Mutations in a minibinder against a DUF4157 domain-containing protein

The target is a DUF4157 domain-containing protein from Bacteroidota.

Target sequence: MKKVTIKENALVAKIAARVLKTDRVAIVFSRTIYLHHVSTKDFLRNTKWVLHELKHVQQYETVGTILFILRYSLLSLKYGYNNNPYELAACAAEQEDTLLNDYTLVY

Starting sequence of the binder: PLFAADADDPAGGRYRAANPAELLFALVQKAVRKKNGPKAEPTVKEVIEYTLKYLREILEIINQ

Folding the sequences together gives this model.
């Protein structure tokens, strides 16, 4: 079982919330999910949100952290955010709960 | 900005699923537009250079 760490009240998630102009944020770096303005309990209750972030964890593992970030950014430049294949895959993962079987959440 | 989640959590308020590439690209766009004007878009070279710069800064934050 692969481990994914959840951290509440994370500075990086607060920065993401300010930059993206939103109140509640979950953001993934490698195998860590950083939360801002949402408790771990409330995050875990939202299964679609959890699956979305676990897909990003899987993408990081498959591609590698630096290469995934660069590919995502270049694909967003070419196709726009809404048509980015990695983001579309994360949205599609919300419909399938098999990722919950691949990861152990640690917090 | 992407609407990563449909906000279908009836117990929570609005929330945002964000990934680090989305954050970093937003920062790159802001830097390029501040330097070159509000409609400027980053070149491939600018995306690579600024993304790596900001990623290093973010990694320092999360590794403290």
């Amino acid at each position: 079982m692969k481990k994914v760490t959840i951290k509440e009240n994370a500075l990086v998630a607060k920065i993401a919330a300010r930059v993206l102009k939103t109140d509640r944020v979950a953001i993934v770096f490698s195998r860590t999910i950083y939360l801002h303005h949402v408790s771990t309990k409330d995050f875990l209750r939202n299964t679609k949100w959890v699956l979305h972030e676990l897909k990003h964890v899987q993408q990081y593992e498959t591609v590698g952290t630096i290469l995934f970030i660069l590919r995502y950014s270049l694909l967003s430049l070419k196709y726009g955010y809404n048509n980015n294949p990695y983001e579309l895959a994360a949205c599609a993962a919300e419909q399938e709960d098999t990722l919950l079987n691949d990861y152990t959440l640690v917090y | 900005p992407l609407f990563a989640a449909d906000a279908d959590d009836p117990a929570g308020g609005r929330y945002r699923a964000a990934n680090p590439a989305e954050l970093l690209f937003a920062l790159v766009q802001k830097a390029v537009r501040k330097k070159n004007g509000p409609k400027a878009e980053p070149t491939v070279k600018e995306v690579i250079e600024y993304t790596l710069k900001y990623l290093r800064e973010i990694l320092e934050i999360i590794n403290q």

All structures and outcomes here are computed rather than measured, so every statement about binding rests on a predicted interface.

The first mutant is L2M+V44A. Binder L2 has no stable contact with the target, and V44, in the second helix, rests on target L74. The mutant ranks about level with the starting design, which is kept. M2 finds no lasting partner and A44 only grazes target L74 and L77, suggesting that the valine contact matters little.

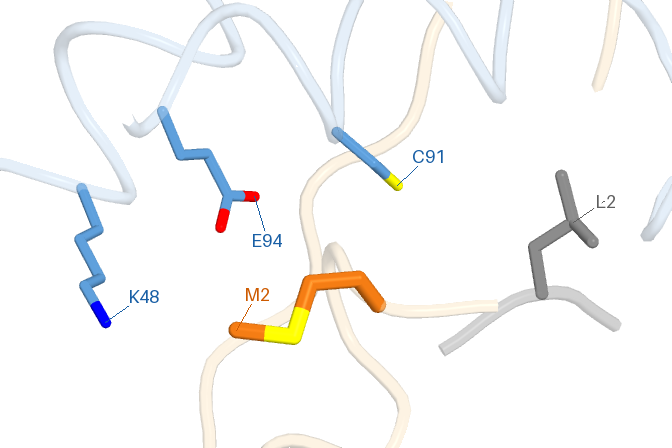
L2M near target K48, C91 and E94, with the old binder overlaid on the new pose, the old side chain gray, the new one orange and target residues blue. Throughout, dashed lines are the polar contacts of just the one model drawn; the description keeps to bonds found in a majority of the models.

D9F+F25M alters a loop residue that brushes target D42 and a first-helix residue lying against target S76 and L77. Predicted binding is essentially unchanged. F9 reaches target N46 and W49, and M25 meets S73 and L77, while binder L24 loses target I69. Gains and losses may cancel.

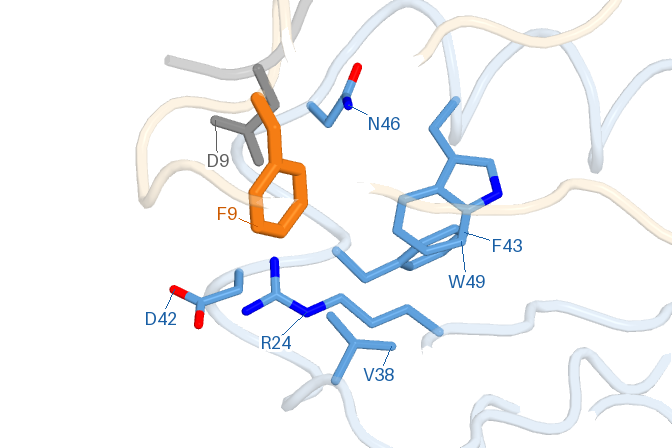
D9F with target R24, D42, N46 and W49.

In N19T+T43F, the original N19 ends the binder's second strand, touching target H56 and hydrogen bonding to Y72, while loop residue T43 grazes target L77. This mutant ranks far worse and is discarded. It has no reliable modelled pose, so contacts cannot explain the drop, and either mutation could be responsible.

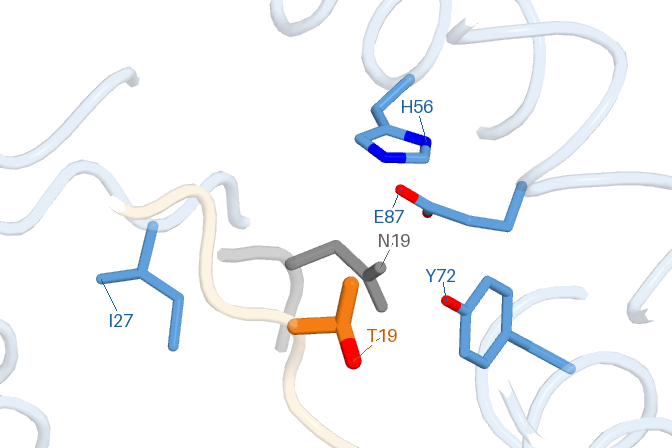
N19T with target I27, H56, Y72 and E87.

A11T+L24E replaces a loop alanine with no regular partner and a first-helix leucine that contacts target I69. The ranking hardly moves. T11 stays free and E24 only skims I69, but binder L55 and L59 gain target F29, and I61 gains V12, which may compensate.

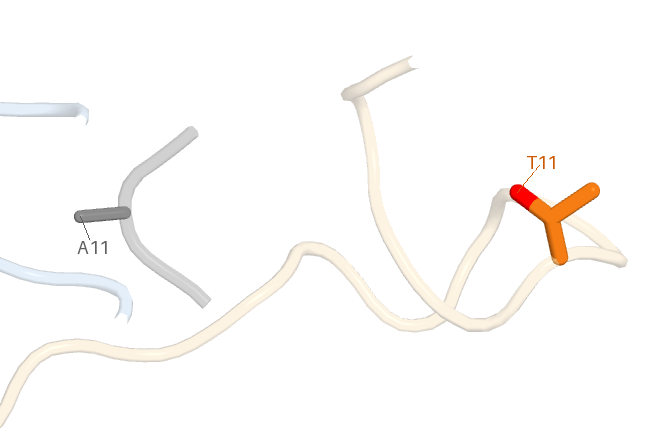
A11T, with the old binder overlaid on the new pose and no target residue near enough to draw.

L2D+R16I changes the unengaged L2 and the strand residue R16, which lies against target L20 and T22 and pairs its backbone with R24 and A26. There is no appreciable change in rank. D2 has no stable partner, and I16 keeps the arginine's contacts, probably because backbone pairing needs no particular side chain.

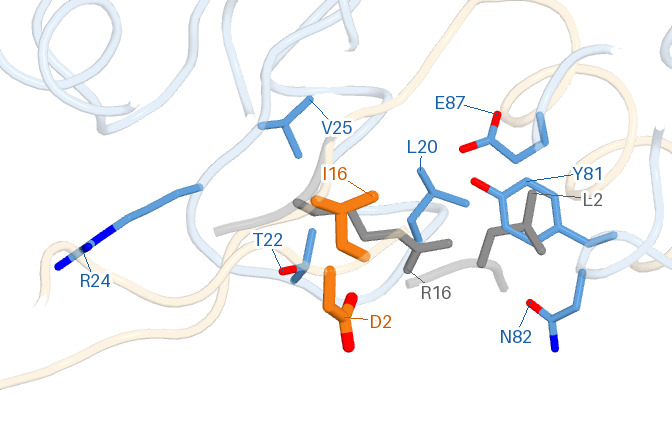
R16I and L2D with target L20, T22, R24 and V25.

A11K+F25V revisits the free loop position and the phenylalanine on target S76 and L77. It ranks alongside the starting design. K11 makes no lasting contact, V25 touches target S73 instead, and binder L24 loses target I69. An aromatic ring appears dispensable at position 25.

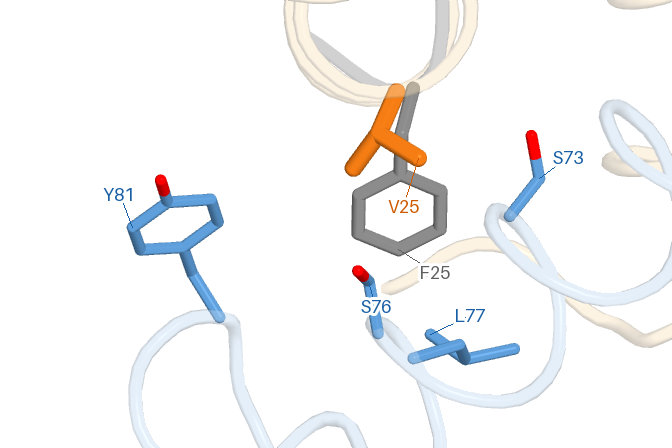
F25V with target S73, S76, L77 and Y81.

Y15D+A17S falls in the second strand, where Y15 touches target R24 and W49 and hydrogen bonds to N46, and A17 meets target H52. Predicted binding stays about the same. D15 forms a salt bridge with target R24 and still touches W49, while S17 hydrogen bonds to E53. These polar contacts plausibly replace what is lost.

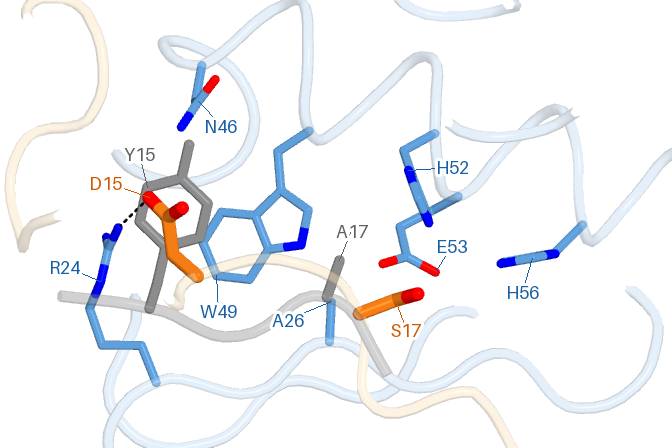
A17S and Y15D with target R24, W49, H52 and E53.

R16Y+N19F replaces the arginine beside target L20 and T22 and the asparagine at target H56 and Y72. The two designs rank about equally. Y16 preserves the strand contacts, and F19 lies against target H56, F68 and Y72 without the hydrogen bond. Losing that bond is therefore unlikely to explain the N19T+T43F result by itself.

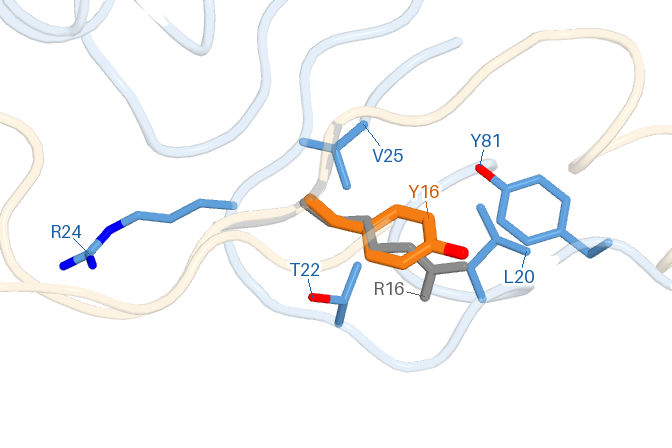
R16Y with target L20, T22, R24 and V25.

R16L+T51W combines another change at the paired strand position with one in the second helix, where T51 contacts target L70. The mutant ranks far better and becomes the best design so far. L16 adds target V25, and W51 spreads over I69, L70 and S73. Burying more nonpolar surface probably helps, although neither mutation is tested alone.

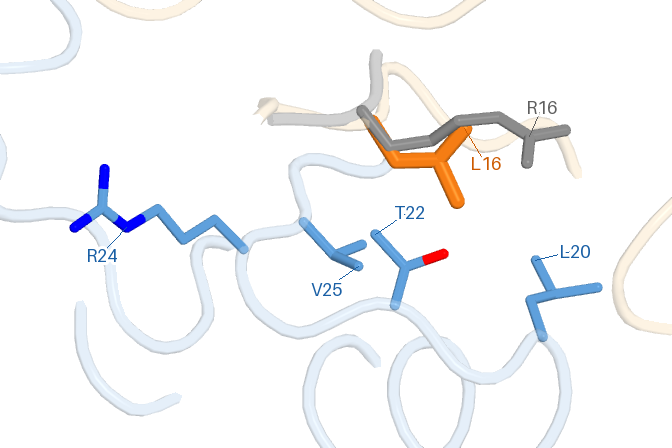
R16L with target L20, T22, R24 and V25.

On this background, L2E+L16R changes the still unengaged L2 and restores arginine in place of the leucine touching target L20, T22 and V25. It is predicted to strengthen binding and is carried forward. E2 has no stable partner, and R16 keeps T22 and the backbone pairing. Elsewhere, the backbone of binder A4 bonds to target N46, and binder A26 meets target V19. The mutated residues' contacts do not explain the gain, but L16 seems unnecessary, which points tentatively to W51 for the earlier one.

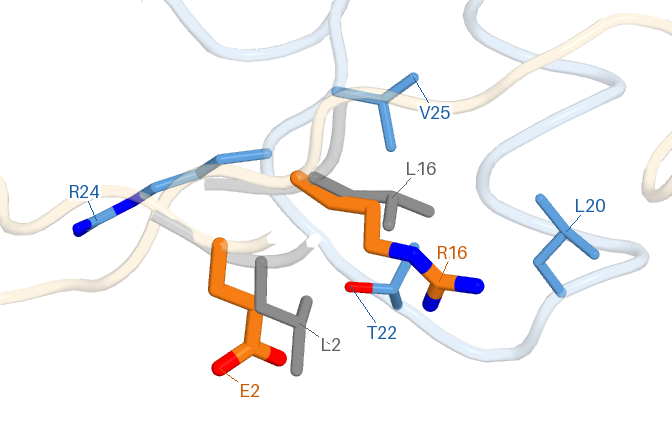
L16R and L2E with target L20, T22, R24 and V25.

P20L+W51T replaces the proline opening the first helix, which contacts target F29 and I69, and reverts the tryptophan now on target L70 and S73. The mutant ranks better and takes over as the best design so far. L20 keeps F29, and its backbone hydrogen bonds to the target's V28 backbone and to Y60, while T51 touches only L70. Binder E2 also gains a hydrogen bond to target T22. Proline has no backbone NH, so replacing it probably extends the strand pairing, though the two mutations are not separated.

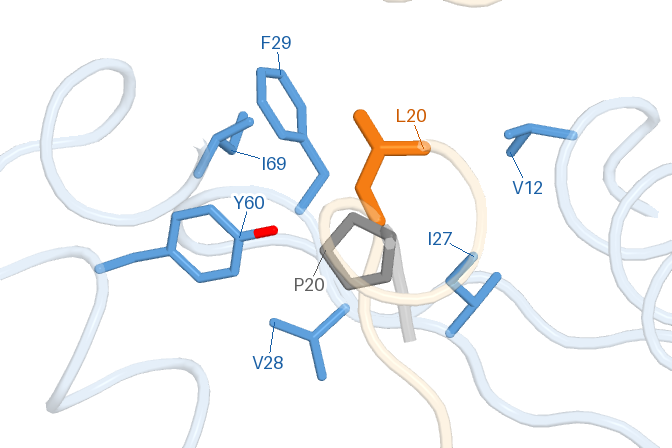
P20L with target I27, V28, F29 and Y60.

L20M+I58M alters that leucine, at target V28, F29 and Y60, and a second-helix residue that brushes target V12. It ranks about the same and is not kept. M20 retains the leucine's contacts, and M58 reaches target I15. This fits the idea that the backbone matters more at position 20 than the exact nonpolar side chain.

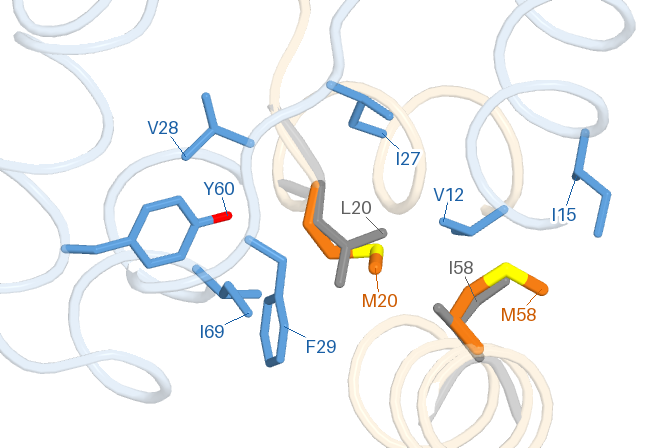
L20M and I58M with target V12, I15, V28, F29 and Y60.

L20M+A21W pairs the same methionine substitution with a change at A21, which sits against target I69 and Y72 and bonds to Y60 through its backbone. Predicted binding weakens sharply. W21 hydrogen bonds to target Y72 and reaches S76 and Y81, but both positions lose their backbone bonds to the target. Since M20 was tolerated before, the likelier cause is a tryptophan too bulky to let the helix seat.

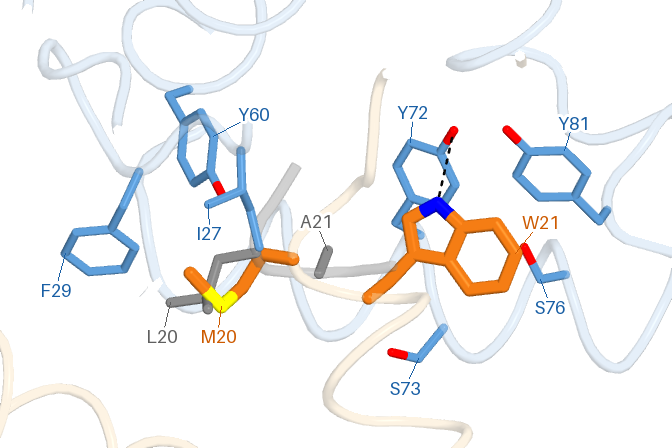
L20M and A21W with target F29, Y60, Y72, S76 and Y81.

A21E+F25Y changes the same alanine and the phenylalanine now against target S73, S76 and L77. It ranks far worse than the best design so far. E21 hydrogen bonds to target Y60 and lies among F68, I69 and Y72, Y25 loses S73, and binder A18 loses target I27. Burying a charge among these largely nonpolar residues is probably costly, though the tyrosine may contribute.

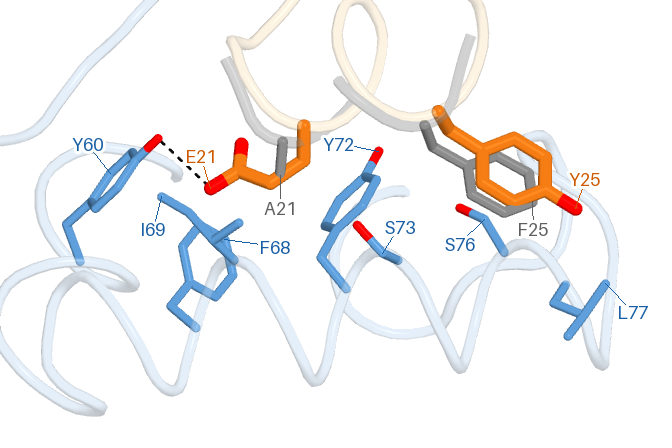
A21E and F25Y with target Y60, F68, I69, Y72 and L77.

A21P+K30E again replaces the alanine at target Y60, I69 and Y72, along with a first-helix lysine that has no stable partner. The rank is little changed, and the mutant is not adopted. P21 keeps I69 and Y72, and E30 stays free. Positions 20 and 21 lose their backbone bonds to target Y60, so a compact, uncharged residue seems more important here than those bonds.

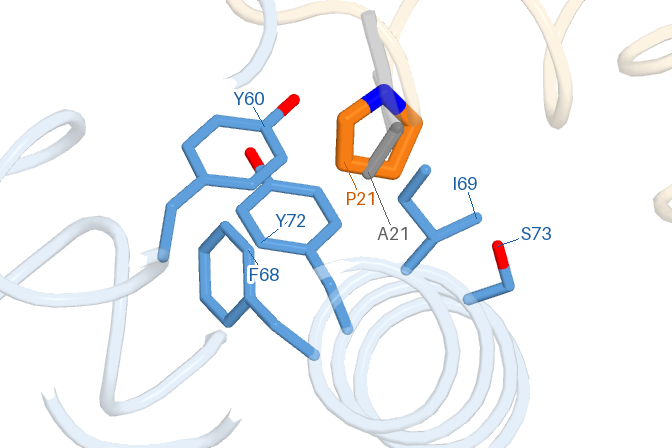
A21P with target Y60, F68, I69 and Y72.

D8W+G13L changes loop residues that graze target R45 and R24, respectively. The mutant ties roughly with the best design so far, which stands. W8 lies against target D42 and R45, and L13 against D23 and R24, while binder R16 loses target V25. These polar, probably exposed patches may offer little to nonpolar side chains.

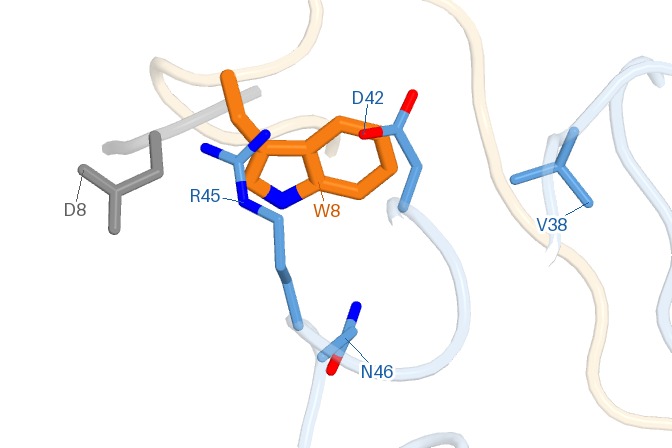
D8W with target V38, D42, R45 and N46.

The best design overall is the starting sequence with L2E+P20L. It ranks far better than the start, and its interface is predicted with confidence.

Final sequence: PEFAADADDPAGGRYRAANLAELLFALVQKAVRKKNGPKAEPTVKEVIEYTLKYLREILEIINQ

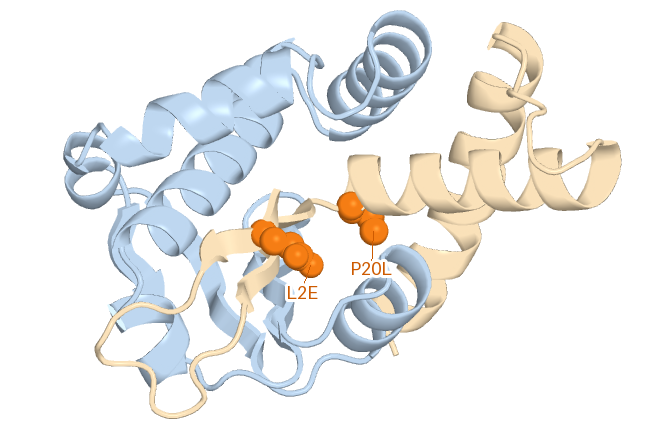
The final complex, with the target pale blue, the binder pale orange and side chains that differ from the start as orange spheres.

The predictions favor a binder whose positions 16, 18 and 20 pair through the backbone with target R24, A26 and V28. Position 16 accepts varied side chains, while position 20 appears best with a nonpolar residue that has a backbone NH, such as leucine or methionine, beside target F29. Position 21, against target I69 and Y72, suits compact alanine or proline. Glutamate at position 2 can bond to target T22, although its own contribution is uncertain.

The helices supply mostly nonpolar cover. Binder L23 and L27 meet target V19, L59 and I62 meet target F29, and F25, V47, T51, L52 and L55 line the target helix from I69 to L77. Position 25 tolerates smaller nonpolar residues, and tryptophan at 51 may help but is not required. Bulky additions at loop positions 8, 9 and 13 bring no evident predicted gain. The changes to avoid are bulk or charge at position 21 and the pair N19T+T43F, bearing in mind that every mutation was tested with a partner.